Q: The target is cytochrome b-c1 complex subunit 7 from Tetranychidae: MRLFRTLLYKVTAEDTSKATLGRLMFKLNEYCKFGLYHDDVYPDEEHEAVTREAVRRLPSEIYHARNFRHIQAMQLDIQKEYLPENQWTSYEDDLKNGRYLQPYIKEVTAELKEREDWEKNHMK

The starting antibody Fv, numbered sequentially along each chain, is: VH: EVQLVESGGGLVQPGGSLRLSCAASGFTFMVKSMTWVRQAPGKGLEWVSYIRNFGGSTYYADSVKGRFTISRDNSKNTLYLQMNSLRAEDTAVYYCARSKAWSPSSRLSVWGQGTLVTVSS VL: DIQMTQSPSSLSASVGDRVTITCQASQDIGGSLNWYQQKPGKAPKLLIYDADTLRTGVPSRFSGSGSGTDFTFTISSLQPEDIATYYCQQSGIFEWTFGQGTKVEIK

Predicted structure:
Amino acid sequence: MRLFRTLLYKVTAEDTSKATLGRLMFKLNEYCKFGLYHDDVYPDEEHEAVTREAVRRLPSEIYHARNFRHIQAMQLDIQKEYLPENQWTSYEDDLKNGRYLQPYIKEVTAELKEREDWEKNHMK
Amino acid sequence: EVQLVESGGGLVQPGGSLRLSCAASGFTFMVKSMTWVRQAPGKGLEWVSYIRNFGGSTYYADSVKGRFTISRDNSKNTLYLQMNSLRAEDTAVYYCARSKAWSPSSRLSVWGQGTLVTVSS
Amino acid sequence: DIQMTQSPSSLSASVGDRVTITCQASQDIGGSLNWYQQKPGKAPKLLIYDADTLRTGVPSRFSGSGSGTDFTFTISSLQPEDIATYYCQQSGIFEWTFGQGTKVEIK
């Protein structure tokens, strides 16, 4: 974390007129160089059952596109390469399209809470 | 279910070598950073090494730097620790652990059961 | 290196007691501190991350607080299954370091 603060300080000092903190953090994360979106990478590991169910609920087109991005990233990793820079995920595209799992994660999470609340109310 | 299983521990003489493996299942291994932590018998936890996803940057504790090499094979969902020039003080249970994705964040949400490495003459 | 000092190194308490463990960093680490529980013969288990965020599935009797250099871990009502050694860990700077551990026992 301190190493990131040092890098952010240097980047911020040189780029303060161009970038928000969100854009700087996006550049540091590098997943864009593999053509990945945020939700290809960051659905939280401590909620694996929720994430797995959310993925199961994805529309078919989005689900297959997600699988393609993972396969492509694996192939690039094996080859020790990145995509050409003009094919990297843009920050704007990631904001618009990269949170595609969040509605489903929210839905599954709410269903689990509703079941938990029902069970508490009916245990007596 | 998310699972990490270490293997490759055993008894080795000082100056010897061992290679530890950690098999991962139940999650997308290639997008997660991975860590080795060790625990000497009756002692606390000690961070050993970290590797970023996609075979990226590697980091080592000073106590093992130059002797240990962390690596991963994302096509096999396997993390490795090559341990050379082993010393008695390397005797420990070695755990692999899953780190937060894409970040040097160290929170270790999933741990294996550990594999014992004993270095003695 | 950032040194992490836990207090106490061990404690005994009765079921239902409030238990408090402290962790002090030798440098400011912001909120980059995690707490782990390790039962005998088992791997550590993450309970709390980023100083105060309770991991999903961890009982609400566990809590954490603090920032900068001083951090606190609390069990509001000790249960028999909470017998374990508890470790803090800073996650701000490599080398990541753990406290020496606090062994919690039932009287």
């Amino acid at each position: 974390m301190r190493l990131f603060r040092t890098l952010l300080y240097k980047v911020t000092a040189e780029d303060t007129s161009k970038a928000t903190l969100g854009r700087l953090m996006f550049k540091l994360n590098e997943y864009c160089k593999f053509g990945l979106y945020h939700d290809d990478v960051y659905p939280d590991e401590e909620h694996e059952a929720v994430t797995r169910e959310a993925v199961r609920r994805l529309p078919s087109e989005i689900y297959h596109a997600r699988n393609f991005r993972h396969i492509q990233a694996m192939q690039l990793d094996i080859q020790k390469e990145y995509l050409p820079e003009n094919q990297w995920t843009s920050y704007e595209d990631d904001l618009k399209n990269g949170r595609y799992l969040q509605p489903y994660i929210k839905e599954v999470t709410a269903e689990l809470k509703e079941r938990e609340d029902w069970e508490k109310n009916h245990m007596k | 279910e998310v699972q990490l299983v270490e293997s490759g521990g055993g008894l080795v003489q000082p100056g010897g070598s061992l290679r530890l493996s950690c098999a991962a299942s139940g999650f997308t291994f290639m997008v997660k950073s991975m860590t080795w932590v060790r625990q000497a018998p009756g002692k606390g936890l000690e961070w050993v090494s970290y590797i970023r996803n996609f075979g990226g940057s590697t980091y080592y504790a000073d106590s093992v730097k130059g002797r240990f090499t962390i690596s991963r094979d994302n096509s096999k969902n396997t993390l490795y620790l090559q341990m050379n020039s082993l010393r008695a003080e390397d005797t420990a249970v070695y755990y692999c652990a899953r780190s937060k994705a894409w970040s040097p964040s160290s929170r270790l949400s999933v741990w294996g059961q550990g594999t014992l490495v004993t270095v003695s003459s | 290196d950032i040194q992490m000092t836990q207090s106490p190194s061990s404690l005994s308490a009765s079921v239902g007691d409030r238990v408090t463990i402290t962790c002090q960093a030798s440098q400011d680490i912001g909120g980059s501190l995690n707490w782990y529980q390790q039962k005998p013969g088992k791997a550590p288990k993450l309970l709390i991350y980023d100083a105060d965020t309770l991991r999903t599935g961890v009982p609400s009797r566990f809590s954490g607080s603090g920032s900068g250099t001083d951090f606190t871990f609390t069990i509001s009502s000790l249960q028999p299954e909470d017998i374990a050694t508890y470790y803090c860990q800073q996650s701000g700077i490599f080398e990541w370091t753990f406290g020496q551990g606090t062994k919690v026992e039932i009287k």

A: All structures and effects on binding here are computed predictions, not measurements.

Q: Does VH F54R, in CDR-H2, hurt binding?

A: Yes, predicted binding weakens. Neither the starting design nor this candidate has a reliable pose, so contacts cannot explain why.

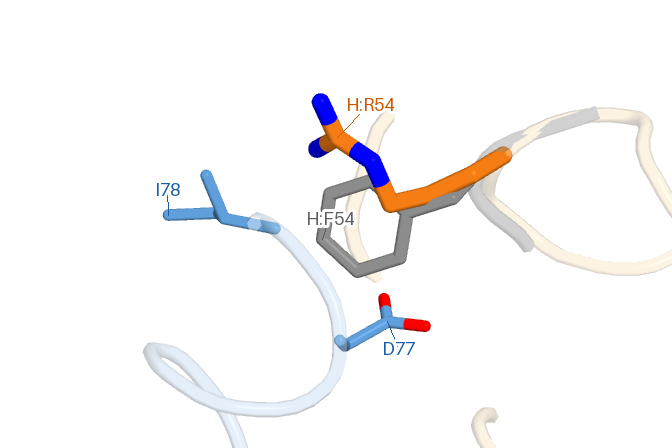
VH F54R near target Asp77 and Ile78, with the old binder overlaid on the new pose, the old side chain gray, the new one orange and target residues blue. The close-ups each come from a single predicted structure, whose polar contacts are dashed; the discussion ignores those that don't recur across predictions.

Q: How does VH M30N+Y59W, spanning CDR-H1 and CDR-H2, affect recognition?

A: Predicted recognition suffers. The pose remains uncertain, and neither mutation can be blamed individually.

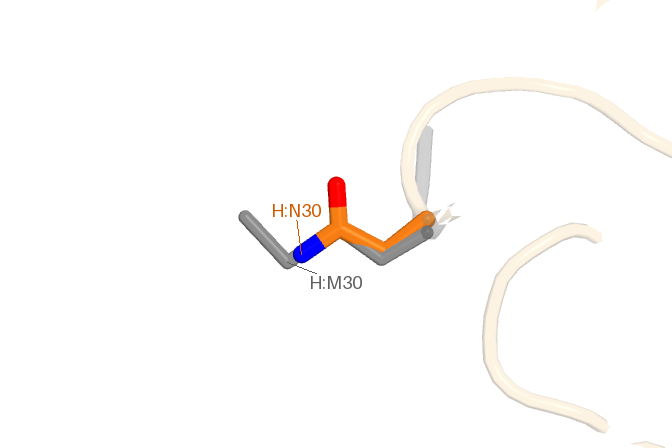
VH M30N, with the old binder overlaid on the new pose and no target residue close enough to draw.

Q: Rank VH P104F, in CDR-H3, against the incumbent.

A: They look equivalent in predicted binding. The phenylalanine rests against target Phe4, Leu8 and Met25, a hydrophobic patch, but this brings no clear gain and is not kept.

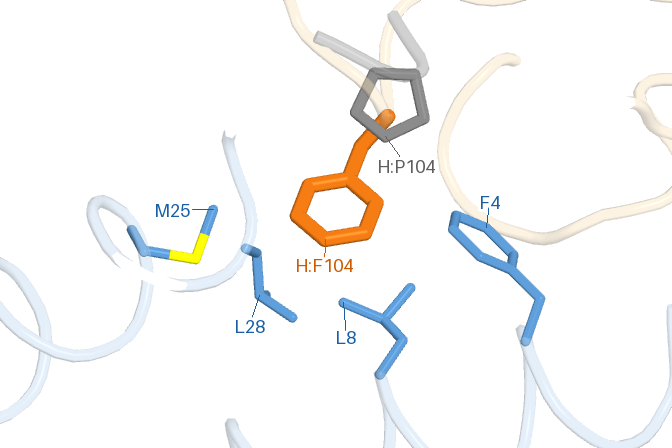
VH P104F near target Phe4, Leu8, Met25 and Leu28, with the old binder overlaid on the new pose.

Q: Does the framework mutation VL Y49G hurt binding?

A: No, predicted binding is essentially unchanged, and the pose is unresolved with either residue.

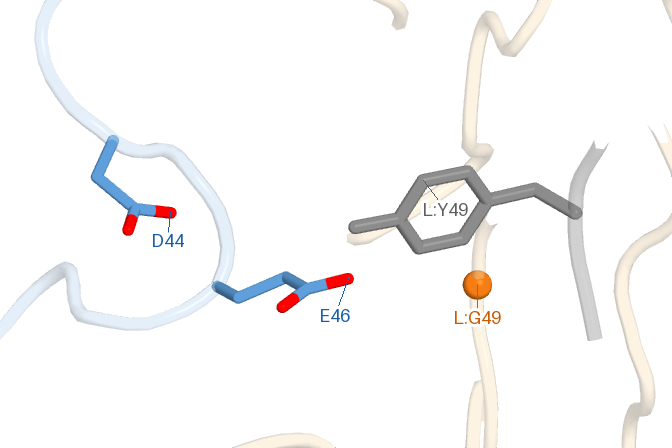
VL Y49G near target Asp44 and Glu46.

Q: What does VH F54I+S103T, in CDR-H2 and CDR-H3, do to recognition?

A: Recognition is predicted to suffer, with no dependable pose to interpret. The starting design remains the incumbent.

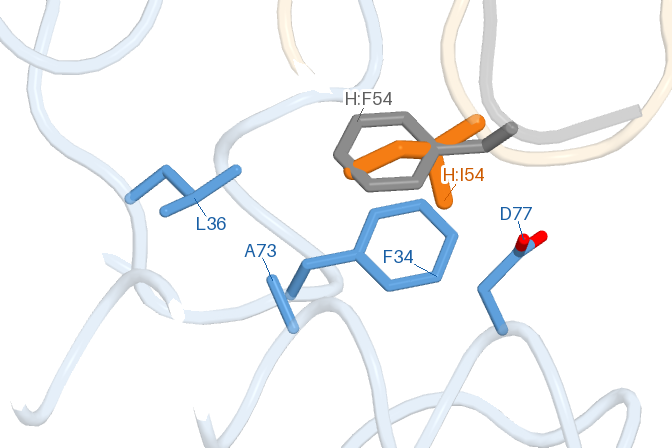
VH F54I near target Phe34, Leu36, Ala73 and Asp77.

Q: Which binds more strongly, the incumbent or VH G55R in CDR-H2?

A: The candidate is predicted to be far stronger and becomes the incumbent. In a now well-defined pose, the arginine forms a salt bridge with target Asp77, lies against Asp77, Lys80 and Glu81, and hydrogen-bonds to the backbone of Leu76, Asp77 and Glu81. Giving this position a side chain probably helps seat the loop, though charge need not be the reason.

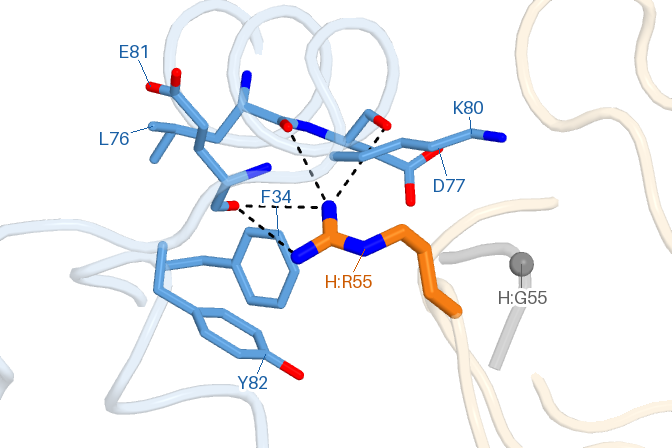
VH G55R with target Phe34, Leu76, Asp77, Lys80, Glu81 and Tyr82.

Q: VH Val31, in CDR-H1, contacts target Val41. Does V31F hurt binding?

A: No, it helps predicted binding and is carried forward. The ring reaches target Leu36, Asp40, Val41 and His70, plausibly filling space that valine leaves open. The pose also shifts: VH Met30 gains contact with target Phe34 and Asp77, and VH Asn53 hydrogen-bonds to target Tyr42, while VH Lys32 and Trp102 lose hydrogen bonds. The benefit may therefore extend beyond the ring itself.

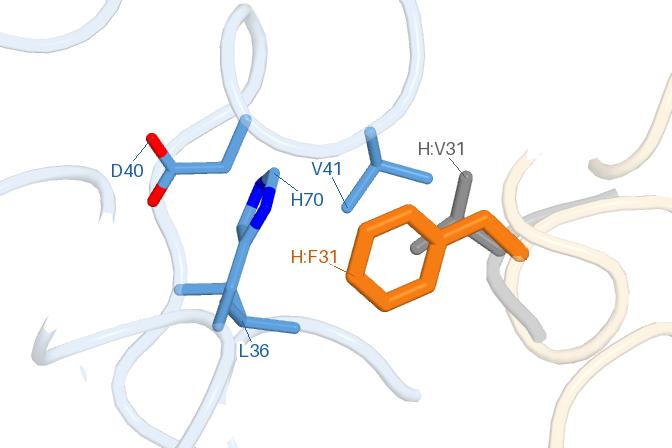
VH V31F with target Leu36, Asp40, Val41 and His70.

Q: VL Ser32, in CDR-L1, only grazes target Met1. How does S32Y affect recognition?

A: Predicted recognition looks essentially the same. The tyrosine meets target Tyr9, but this contact seems to add little, so serine stays.

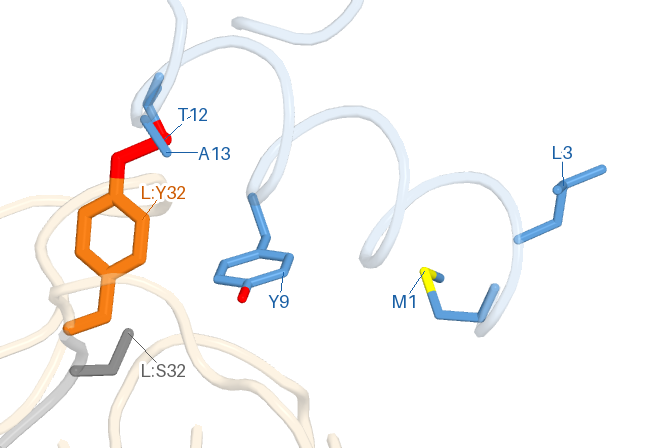
VL S32Y with target Met1, Leu3, Tyr9, Thr12 and Ala13.

Q: VH Trp102, in CDR-H3, lies against target Asn29 and Tyr42. Rank W102Y against the incumbent.

A: Neither is predicted to be stronger, and tryptophan stays. Tyrosine keeps the contact with target Tyr42 but loses Asn29, suggesting that a smaller aromatic ring suffices here.

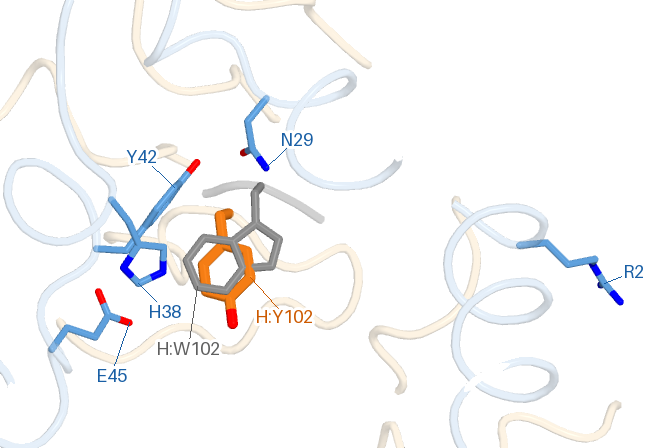
VH W102Y with target Arg2, Asn29, His38, Tyr42 and Glu45.

Q: In CDR-H3, VH Lys100 brushes target Glu45, and VH Ser103 has no consistent partner. Does K100F+S103Y hurt binding?

A: No, predicted binding improves, making this the incumbent. VH Phe100 packs against target Glu45, and VH Tyr103 covers target Leu8 and Met25. The loop also gains hydrogen bonds, from VH Arg98 to the target's Glu45 backbone and from the backbones of VH Ala101 and Trp102 to target Tyr42 and Asn29, respectively. The rings may bury more surface and steady the loop, but their contributions cannot be separated.

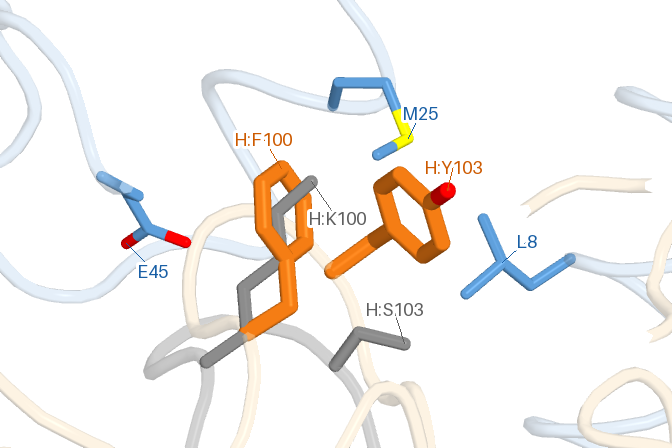
VH K100F+S103Y with target Leu8, Met25 and Glu45.

Q: VL Tyr49 now sits in slight contact with target Glu46. What does Y49G do to recognition in this background?

A: Predicted recognition holds steady, and the mutation is not kept. Glycine has no lasting target contact, so the ring seems dispensable. VH Arg98 loses its hydrogen bond to the target's Glu45 backbone, while VH Arg52 gains one to target Asn29.

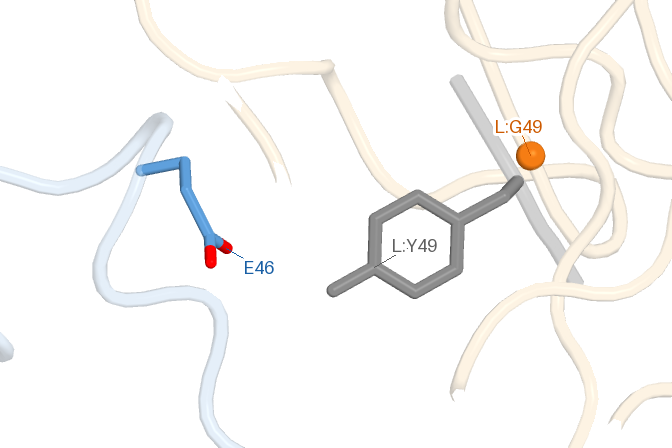
VL Y49G beside target Glu46.

Q: VH Arg55 now lies along target Lys80, Glu81 and Tyr82, hydrogen-bonding to the Glu81 backbone. Which binds more strongly, R55I or the incumbent?

A: The predictions put them level, so arginine stays. Isoleucine touches target Tyr82, and its backbone hydrogen-bonds to target Glu30. Positive charge thus appears unnecessary in this background; having a substantial side chain may matter more.

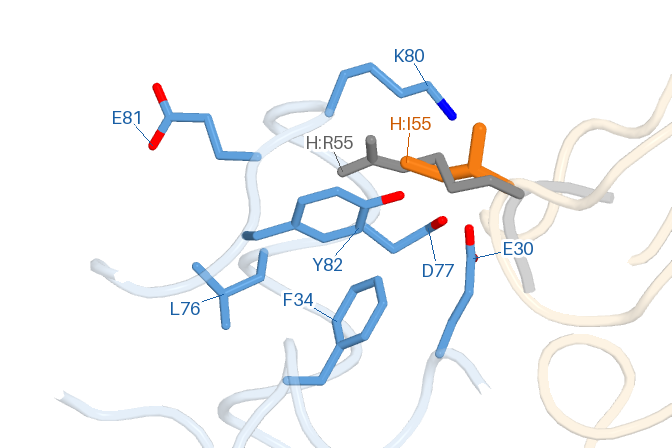
VH R55I with target Glu30, Phe34, Leu76, Asp77, Lys80, Glu81 and Tyr82.

Q: Does VL Y49L, replacing the tyrosine that skims target Glu46, hurt binding?

A: No, predicted binding is much the same, and tyrosine stays. Leucine is just as marginal against target Glu46, which may explain the indifference.

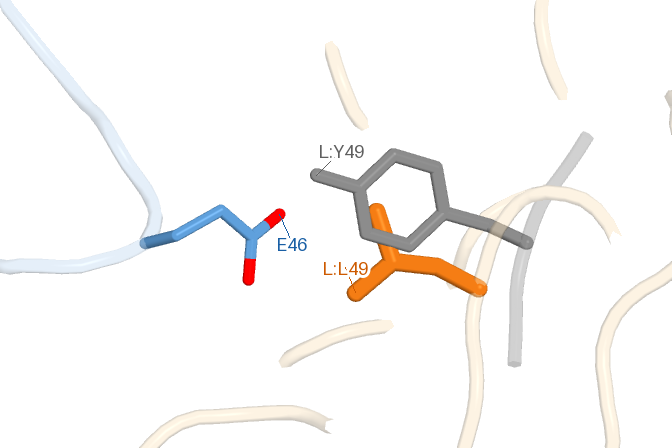
VL Y49L beside target Glu46.

Q: VH Phe54 nestles among target Tyr31, Phe34, Leu36 and Val41, while VL Thr56 touches and hydrogen-bonds to target His47. How does VH F54L + VL T56I affect recognition?

A: Predicted recognition is about equal, so neither is adopted. The leucine keeps target Tyr31 and Phe34, trading Leu36 and Val41 for Glu30. The isoleucine still touches target His47 but lacks a hydroxyl for the hydrogen bond. Nonpolar packing may suffice at both sites, although opposing effects could cancel.

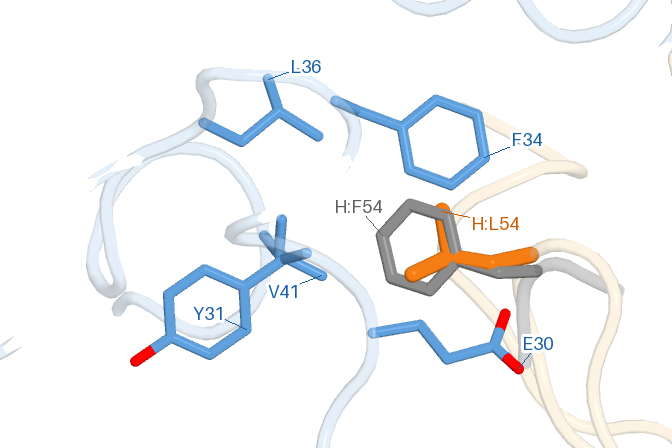
VH F54L with target Glu30, Tyr31, Phe34, Leu36 and Val41.

Q: VH Phe100 rests on target Glu45. Rank F100G against the incumbent.

A: The incumbent is predicted to bind more strongly. Glycine hardly reaches target Glu45, and the backbone of VH Trp102 loses its hydrogen bond to target Asn29. Removing the ring probably costs packing and loosens CDR-H3.

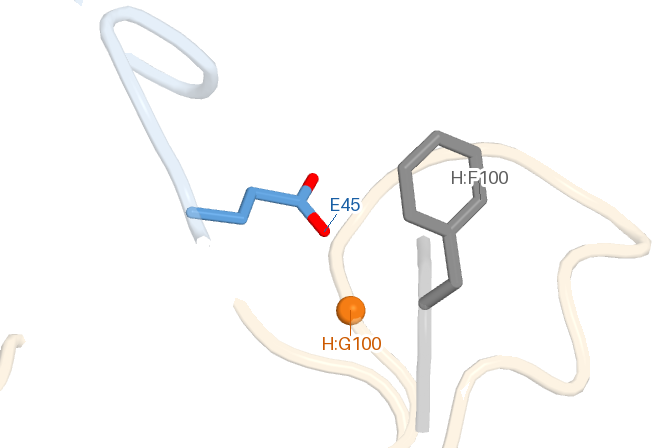
VH F100G beside target Glu45.

Q: Does VL Y49V, at the position lightly touching target Glu46, hurt binding?

A: No, predicted binding is effectively unchanged, and the incumbent stands. Valine also just brushes target Glu46. With glycine, leucine and valine all matching tyrosine, this side chain seems to contribute little.

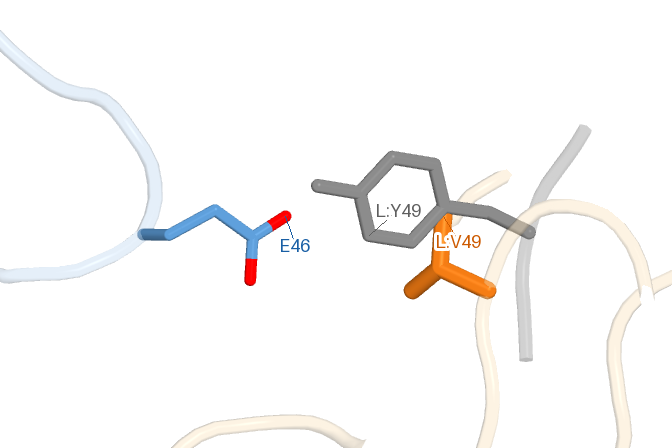
VL Y49V beside target Glu46.

Q: VH Arg98, at the base of CDR-H3, forms a salt bridge with target Glu48 and a hydrogen bond to the Glu45 backbone. What does R98K do to recognition?

A: Predicted recognition suffers. Lysine keeps the charge but makes only glancing contact with both glutamates, and VH Ala101 loses its hold on target Tyr42. Arginine's longer reach and broad guanidinium group probably matter. Other candidates lose the hydrogen bond to Glu45 without penalty, so the salt bridge or the loop's seating is the likelier cause.

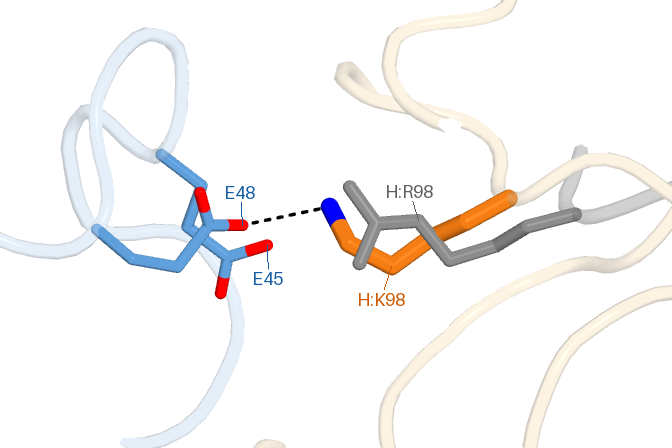
VH R98K with target Glu45 and Glu48.

Q: Which design is best overall?

A: The one carrying VH V31F+G55R+K100F+S103Y, which has a confidently modelled interface and far better predicted binding than the start: VH: EVQLVESGGGLVQPGGSLRLSCAASGFTFMFKSMTWVRQAPGKGLEWVSYIRNFRGSTYYADSVKGRFTISRDNSKNTLYLQMNSLRAEDTAVYYCARSFAWYPSSRLSVWGQGTLVTVSS VL: DIQMTQSPSSLSASVGDRVTITCQASQDIGGSLNWYQQKPGKAPKLLIYDADTLRTGVPSRFSGSGSGTDFTFTISSLQPEDIATYYCQQSGIFEWTFGQGTKVEIK

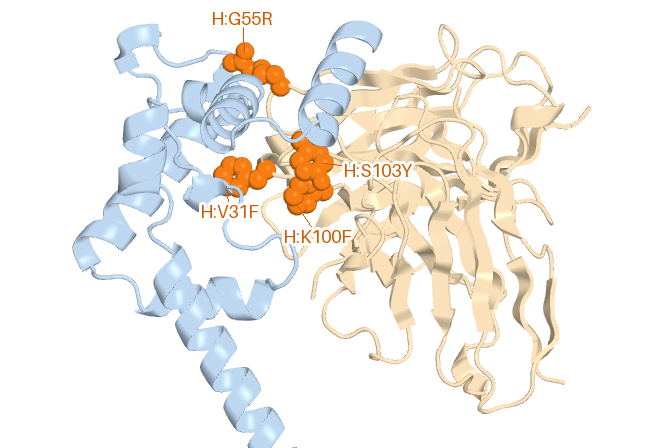
The final complex, with the target pale blue, the binder pale orange and side chains that differ from the start as orange spheres.

Q: What does this target want from a binder?

A: The predictions favor an interface carried mainly by VH. Position 55 benefits from more than glycine near target Tyr82, with arginine and isoleucine comparable. Phenylalanine at VH 31 suits target Leu36, Val41 and His70, alongside a hydrophobic VH 54 against target Tyr31 and Phe34.

In CDR-H3, they favor Arg98 facing target Glu48, an aromatic residue at VH 102 against target Tyr42, and the pairing of VH Phe100 and Tyr103, covering target Glu45, Leu8 and Met25. VL adds contacts with target Arg5, Glu46 and His47, but none of its tested mutations improves predicted binding.

The changes to avoid are lysine at VH 98 and glycine at VH 55 or 100. VH F54R, M30N+Y59W and F54I+S103T are also disfavored, though judged only in the starting design, without a reliable pose.